The MbtH domain protein from bacteria presents a chemically mixed site. Tryptophans and aliphatic side chains offer nonpolar surface, a strand offers backbone hydrogen bonds, and charged helical residues lie close by. A binder has to cover the nonpolar surface without leaving buried polar groups unpaired.

The target sequence is: MNNPFDNESGEFVVLINDEGQHSLWPTFRETPKGWRIAFGEGGRSRAECLGYIEQAWTDIRPLSLRA

The starting binder, a 119-residue nanobody, is: QVQLVESGGGLVQAGGSLRLSCAASGSTSSIVFMGWYRQAPGKQRELVATISRGGRTNYADSVKGRFTISRDNAKNTVYLQMNSLKPEDTAVYYCRHIDVSGPPYNDYWGQGTQVTVSS

Folding the sequences together gives this model.
């Protein structure tokens, strides 16, 4: 059974929260509370979104826990 | 699901070296960040080193120049080469992989491997 997050032909956005965490998210699902679109509004490929996360999320600690 | 298996910990004299390994299996296609954390008794868990799927590395200041994180893509394995070990490096070392598939994202941890550096 295919996970929608693994769908290579799927349409995605990148979400970000107030802690600076990033996530891949399928466009057909409602954005969860506490998250907002950081990249790909209107939908982008899975590869574009993963590339964005790798480049944009430079410190994977939550912002509230950074020393 | 992702499973992480750690190895390479142990007892070593100060000035010595150890190499930690973290083998990943399962559905790894959305894992973007891999890394090592450590926790000494009575202290908070701290970042040691990270490597991205594209190979970008980051190190804690306390280990720069002594530790090297690397990855073998064919084996789905992440390594931490620890040189010039000091007693303050004594801790349980944890492998971490971040799967960015959706909030909440999947944050996978190994069971931990003990590193003890004697003076």

All structures and binding changes here are computed predictions, not measurements. Numbering is sequential along each chain, with no antibody scheme, and every swap is made in the binder, on the running best.

Initially, binder F33 in CDR1 rests against target I53, E54, W57 and I60, while CDR2 hydrogen-bonds to target E54. CDR3 follows the target strand at S23 and L24.

In the first trial, predicted affinity after S29P, V32I, F33Y and V100Y is greatly reduced. The variant has no reliable pose. Proline cannot supply the serine's hydrogen bonds to target D6 and R46, and the larger side chains may crowd target I53 and E54, but no single swap can be blamed.

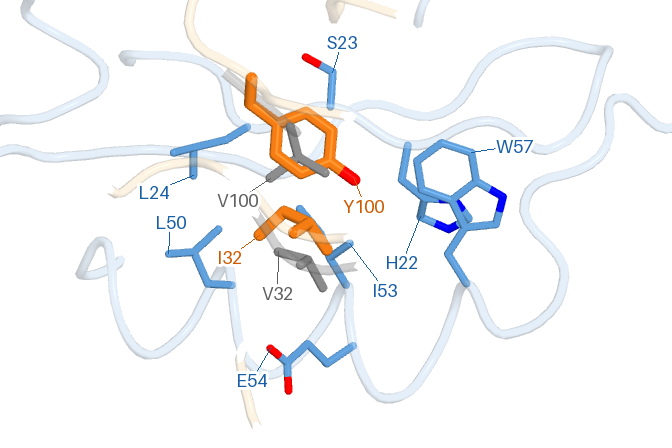
V100Y and V32I near target L24, I53 and E54, with old side chains gray, new ones orange and target residues blue. Dashes in these pictures mark polar contacts in a single prediction; the discussion ignores those that don't recur across predictions.

With F33L, R53W, I98N and Y105P, the binder is predicted to bind more weakly than the running best. Its placement is uncertain. Binder F33, I98 and Y105 all originally touch target W57, so thinning that nonpolar cover is a plausible cause.

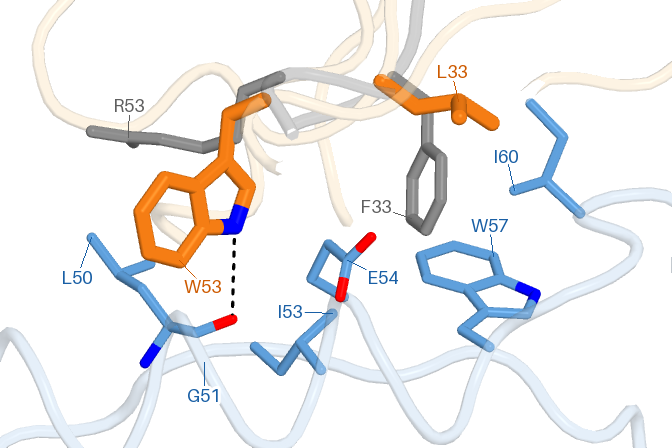
R53W and F33L near target L50, I53, W57 and I60.

Variant S30T with P103A shows a computed gain in affinity, and both swaps carry forward. In CDR1, T30 gives up the serine's hydrogen bond to target R46. In CDR3, A103 keeps the packing on target W25 and W35, loses that on L15 and P32, and adds a backbone hydrogen bond to target S23. Alanine has the amide hydrogen that proline lacks, which may explain the gain, although the swaps are not tested separately.

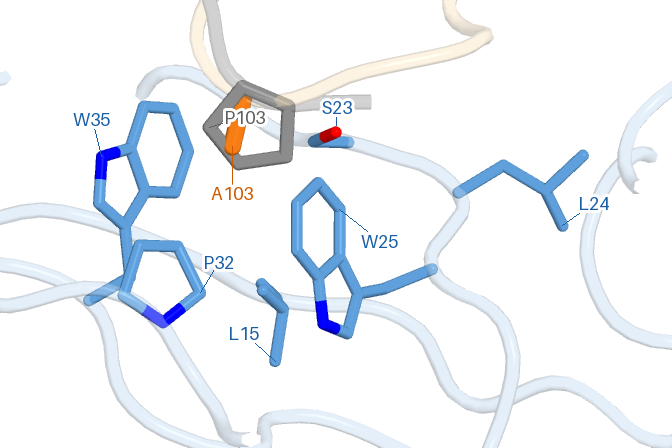
P103A near target S23, W25 and W35.

Modelled affinity after S27H, R53N, S101W and G102W is sharply reduced. No dependable pose emerges. In the running best, R53 lies against target L50, S101 against target F5, and G102 bonds through its backbone to target S23 and L24. Adjacent tryptophans may be too bulky for this close approach to the strand.

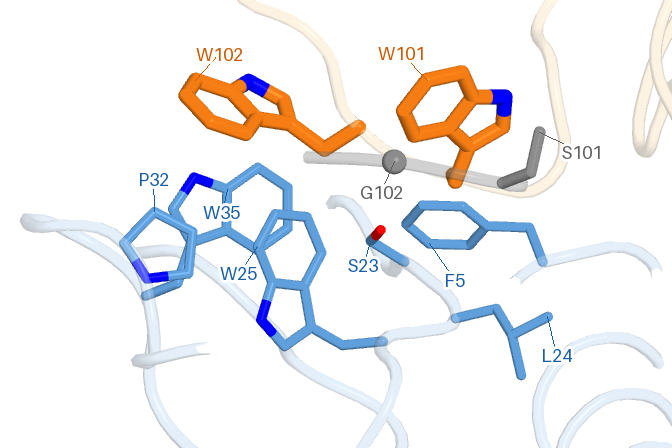
G102W and S101W near target F5, S23 and L24.

The binder carrying S27Y, R56L, S101W and G102L is expected to bind far more weakly than the running best. The pose shifts, and L102 meets target W25, P32 and W35 without the glycine's bonds to the strand. W101 reaches target N3, while L56 exchanges a bond to the target E54 backbone for contact with T58. The added packing apparently fails to repay the lost hydrogen bonds.

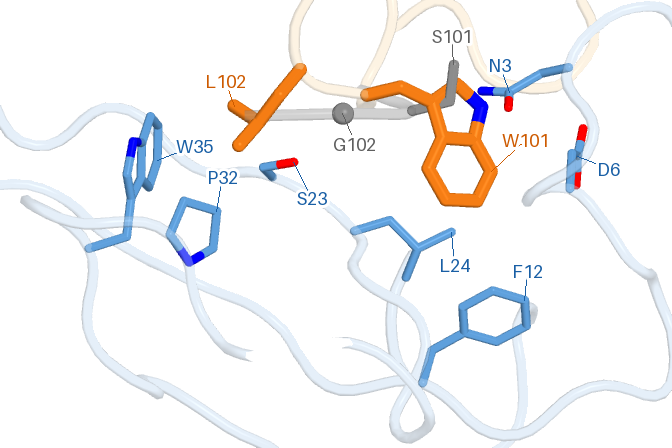
G102L and S101W near target N3, S23, P32 and W35.

Variant S101T with A103V shows a predicted loss in affinity. T101 still touches target F5, and V103 reaches target P32 but drops the alanine's bond to S23. Binder G102 also loses its backbone pairing with target L24, suggesting that branched residues on both sides disturb the loop.

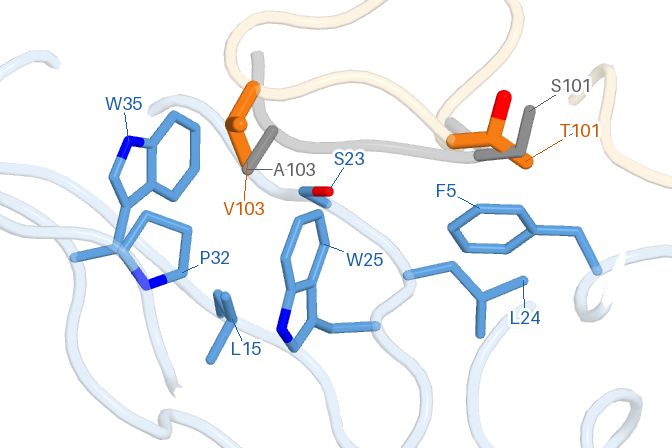
A103V and S101T near target F5, L24, W25 and P32.

Computed affinity after G54S and A103V is improved, and both join the running best. V103 makes the same contacts as in the previous trial. In CDR2, binder S54 keeps the backbone bond to target E54 and adds one from its hydroxyl, a good partner for a carboxylate. Framework Y37 also gains contact with target P62 and L65. Since A103V appears in both a loss and a gain, its companion swap probably decides the direction.

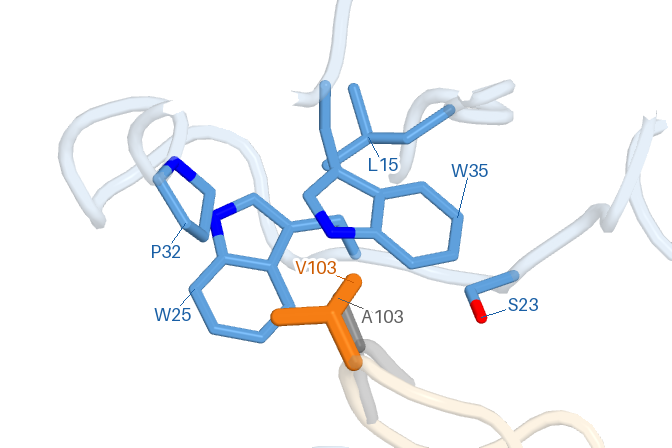
A103V near target W25, P32 and W35.

With T30S, V32I, S52T and V100A, the binder is predicted to bind much more weakly. S30 recovers its bond to target R46, and T52 preserves the contacts with target E54. A100 stays paired with the strand but no longer reaches target I53, while I32 moves from target L50 and E54 to I53 and W57. Poorer packing along this helix is a possible cause.

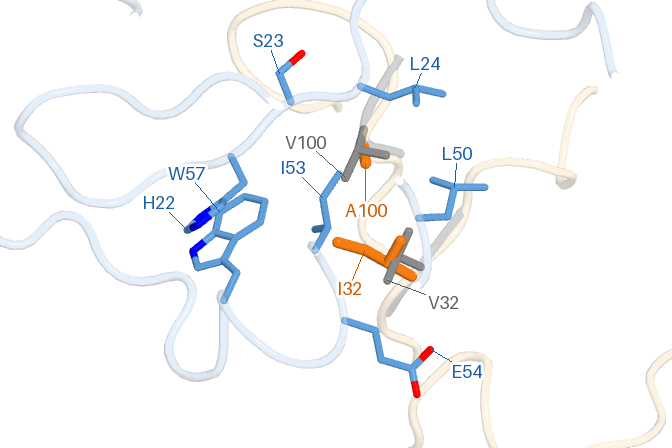
V100A and V32I near target L24, I53 and W57.

Variant S52T, G102S, V103A and Y105V shows a modelled gain in affinity and becomes the running best. T52 holds target E54 as serine does. S102 keeps the backbone bond to target S23 but not L24, and A103 releases target P32. V105 covers target Q21 and W57 like the tyrosine, with its backbone bond moving from S23 to Q21. Elsewhere, binder F33 gains contact with target I53, and binder S29 a backbone bond to target R46. The loops may seat better together, though no swap is isolated.

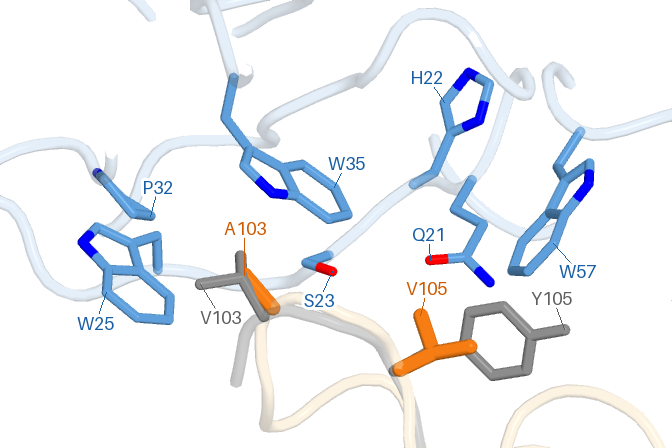
V103A and Y105V near target Q21, W25, W35 and W57.

Predicted affinity after F33L and P104V falls steeply. The complex cannot be placed with confidence. Leucine may cover target I53, W57 and I60 less fully than the phenyl ring, and removing the proline beside target W35 may loosen CDR3.

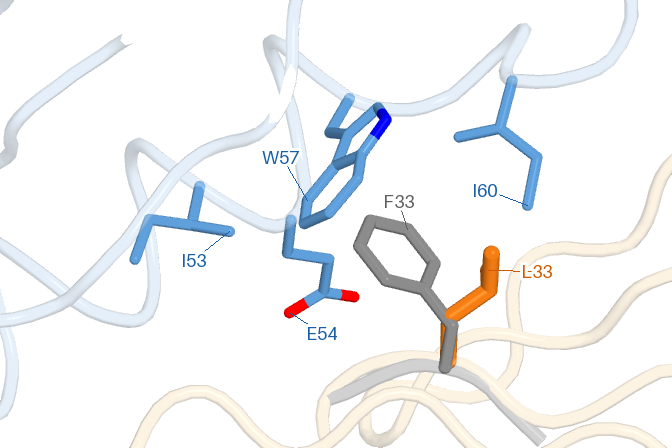
F33L near target I53, E54, W57 and I60.

The binder with R53W, V100W, A103V and V105S is expected to bind far more weakly than the running best. Its pose is unresolved. Tryptophan may not fit where V100 meets target I53, and serine offers target W57 less nonpolar surface than V105.

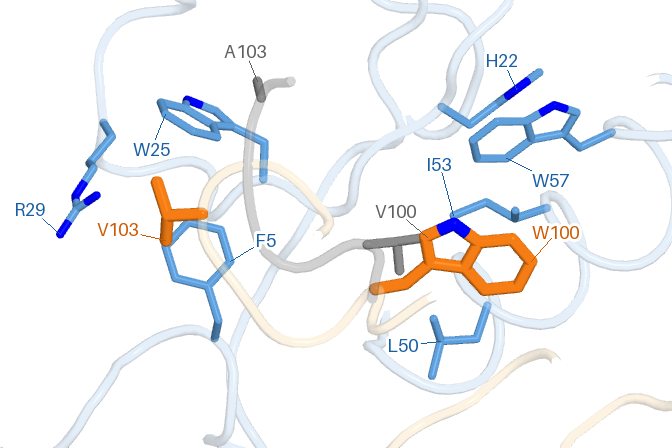
V100W and A103V near target W25, I53 and W57.

Variant T52H, R56Y, V100I and P104N shows a large computed loss in affinity. The swaps alter contacts with target E54, I53 and W35 at once, and no trustworthy pose shows what replaces them. Whether the modest enlargement at binder position 100 is tolerable alone remains open.

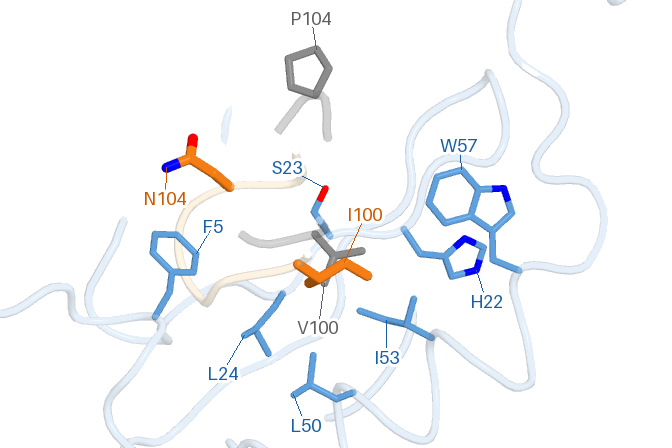
V100I and P104N, laid onto the earlier design's pose, near target S23, L24 and I53.

Modelled affinity after S54P and R96K is greatly reduced. Proline, with neither an amide hydrogen nor a hydroxyl, touches target E54 without hydrogen-bonding to it. At the base of CDR3, lysine loses the arginine's bond to the target I60 backbone and its packing on P62. Either loss could matter, and a new salt bridge from binder R53 to target E54 appears not to compensate.

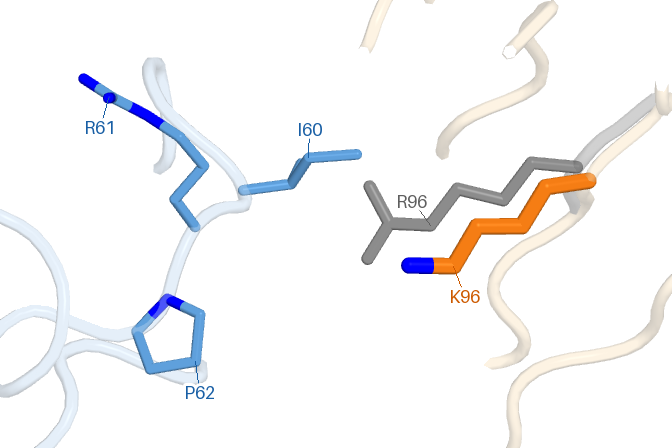
R96K near target I60, R61 and P62.

With S29D, R56Y, R96V and S102R, the binder is predicted to bind much more weakly. D29 forms a salt bridge with target R46 but gives up the bond to target D6, whose charge it now shares. V96 cannot bond to target I60 as arginine does, and R102 only grazes target S23. These lost bonds plausibly outweigh the new charge pair.

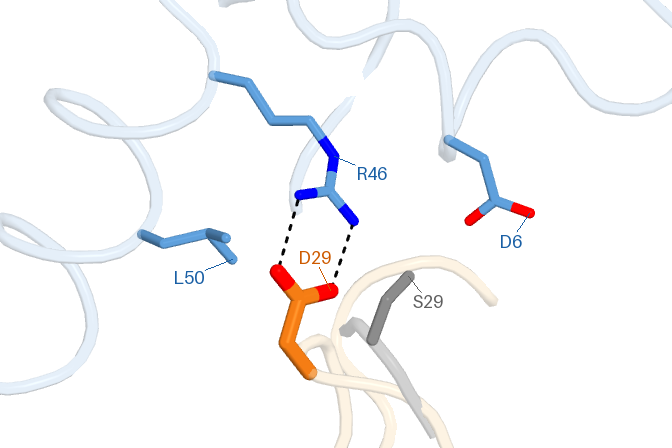
S29D near target D6, R46 and L50.

Variant S102N with P104I shows a computed loss in affinity. N102 leaves target S23 for target F5 and R29, and I104 fails to keep the proline's contact with target W35. Binder V105 also loses its bond to target Q21, so this stretch of CDR3 may sit less well despite new contacts at binder V100.

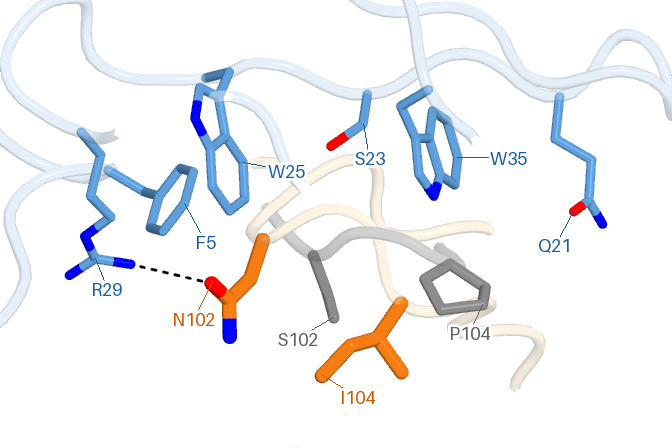
S102N and P104I near target F5, S23, R29 and W35.

Predicted affinity after T52H and V105Y is sharply reduced. H52 touches target E54 without the threonine's hydrogen bond, and Y105 covers target Q21 and W57 without the valine's backbone bond. Binder F33 also slips off target I53 and E54. Tyrosine is present at 105 in earlier running bests, which casts suspicion on the histidine without isolating it.

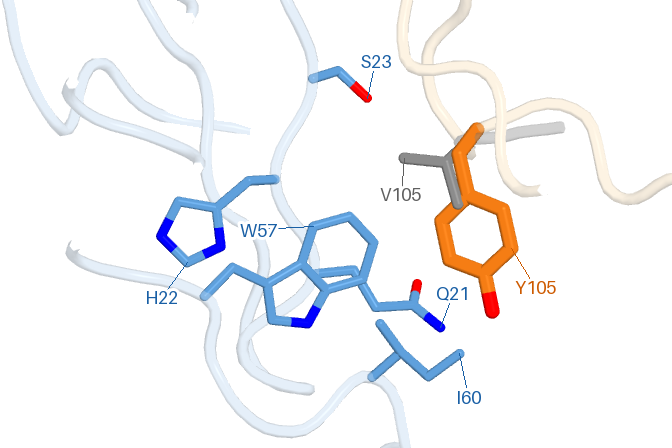
V105Y near target Q21, S23 and W57.

The binder carrying V32W and V105Y is expected to bind far more weakly than the running best. Whereas V32 touches only target E54, W32 spreads across I53, E54, W57 and I60, and binder F33 loses most of that surface. The two aromatic residues seem to compete for one patch. Y105 again lacks the backbone bond to target Q21.

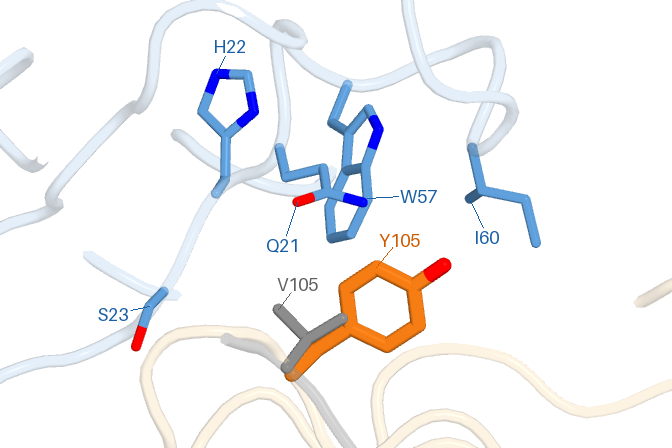
V105Y near target Q21, W57 and I60.

Variant S54K with I98W shows a large modelled loss in affinity. Despite its charge, K54 forms no salt bridge with target E54, keeping the backbone bond but losing the hydroxyl's. W98 retains target I60 but loses W57, and framework contacts with target L65 disappear, perhaps because the indole props the surfaces apart.

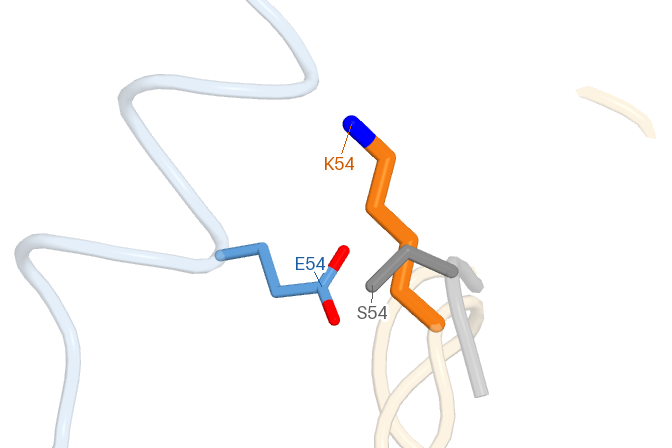
S54K beside target E54.

Computed affinity after F33W and P104V is greatly reduced. There is no reliable pose to explain it. An indole may overfill the space beside target W57 and I60, but P104V also accompanies F33L in an earlier large loss, so removing the proline could account for both.

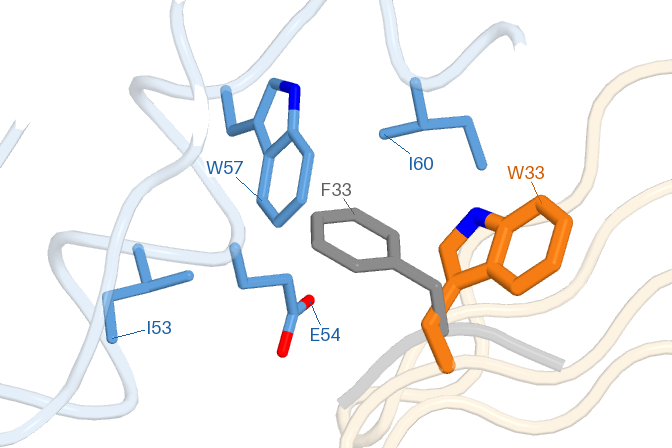
F33W, laid onto the earlier design's pose, near target I53, E54, W57 and I60.

The best design overall comes from the ninth trial and is predicted to bind far more strongly than the start. It carries S30T, S52T, G54S, G102S, P103A and Y105V.

Its sequence is: QVQLVESGGGLVQAGGSLRLSCAASGSTSTIVFMGWYRQAPGKQRELVATITRSGRTNYADSVKGRFTISRDNAKNTVYLQMNSLKPEDTAVYYCRHIDVSSAPVNDYWGQGTQVTVSS

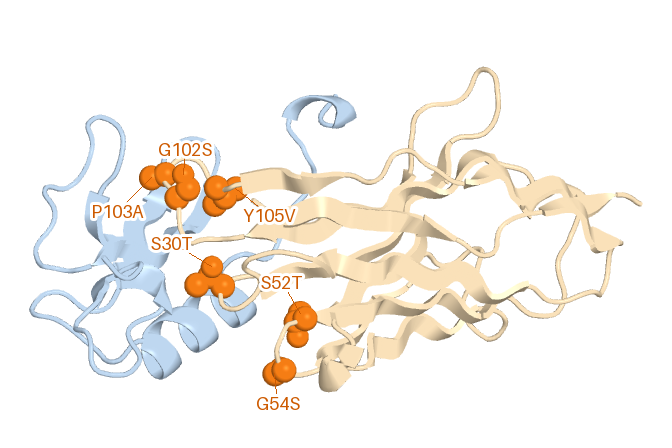
The final complex, with the target pale blue, the binder pale orange and side chains that differ from the start as orange spheres.

Against this target, the predictions favor closely fitted nonpolar residues over I53, W57 and I60, supplied by phenylalanine at binder position 33, isoleucine at 98 and valines at 100 and 105. They favor a CDR3 whose backbone bonds to target Q21, S23 and L24, with small residues at 101 to 103 and a proline at 104 beside target W35. Among polar groups, they favor small hydroxyl side chains at binder 52 and 54 for target E54, serine at 29 for target D6 and R46, and arginine at 96 for the target I60 backbone.

The predictions disfavor added bulk at binder positions 32, 98 and 100 to 102, replacement of binder F33 or P104, and swaps that give up the hydrogen bonds to target E54 or I60, even when new packing or a salt bridge appears. Because every trial combines swaps, these preferences are firmer as a pattern than at any single position.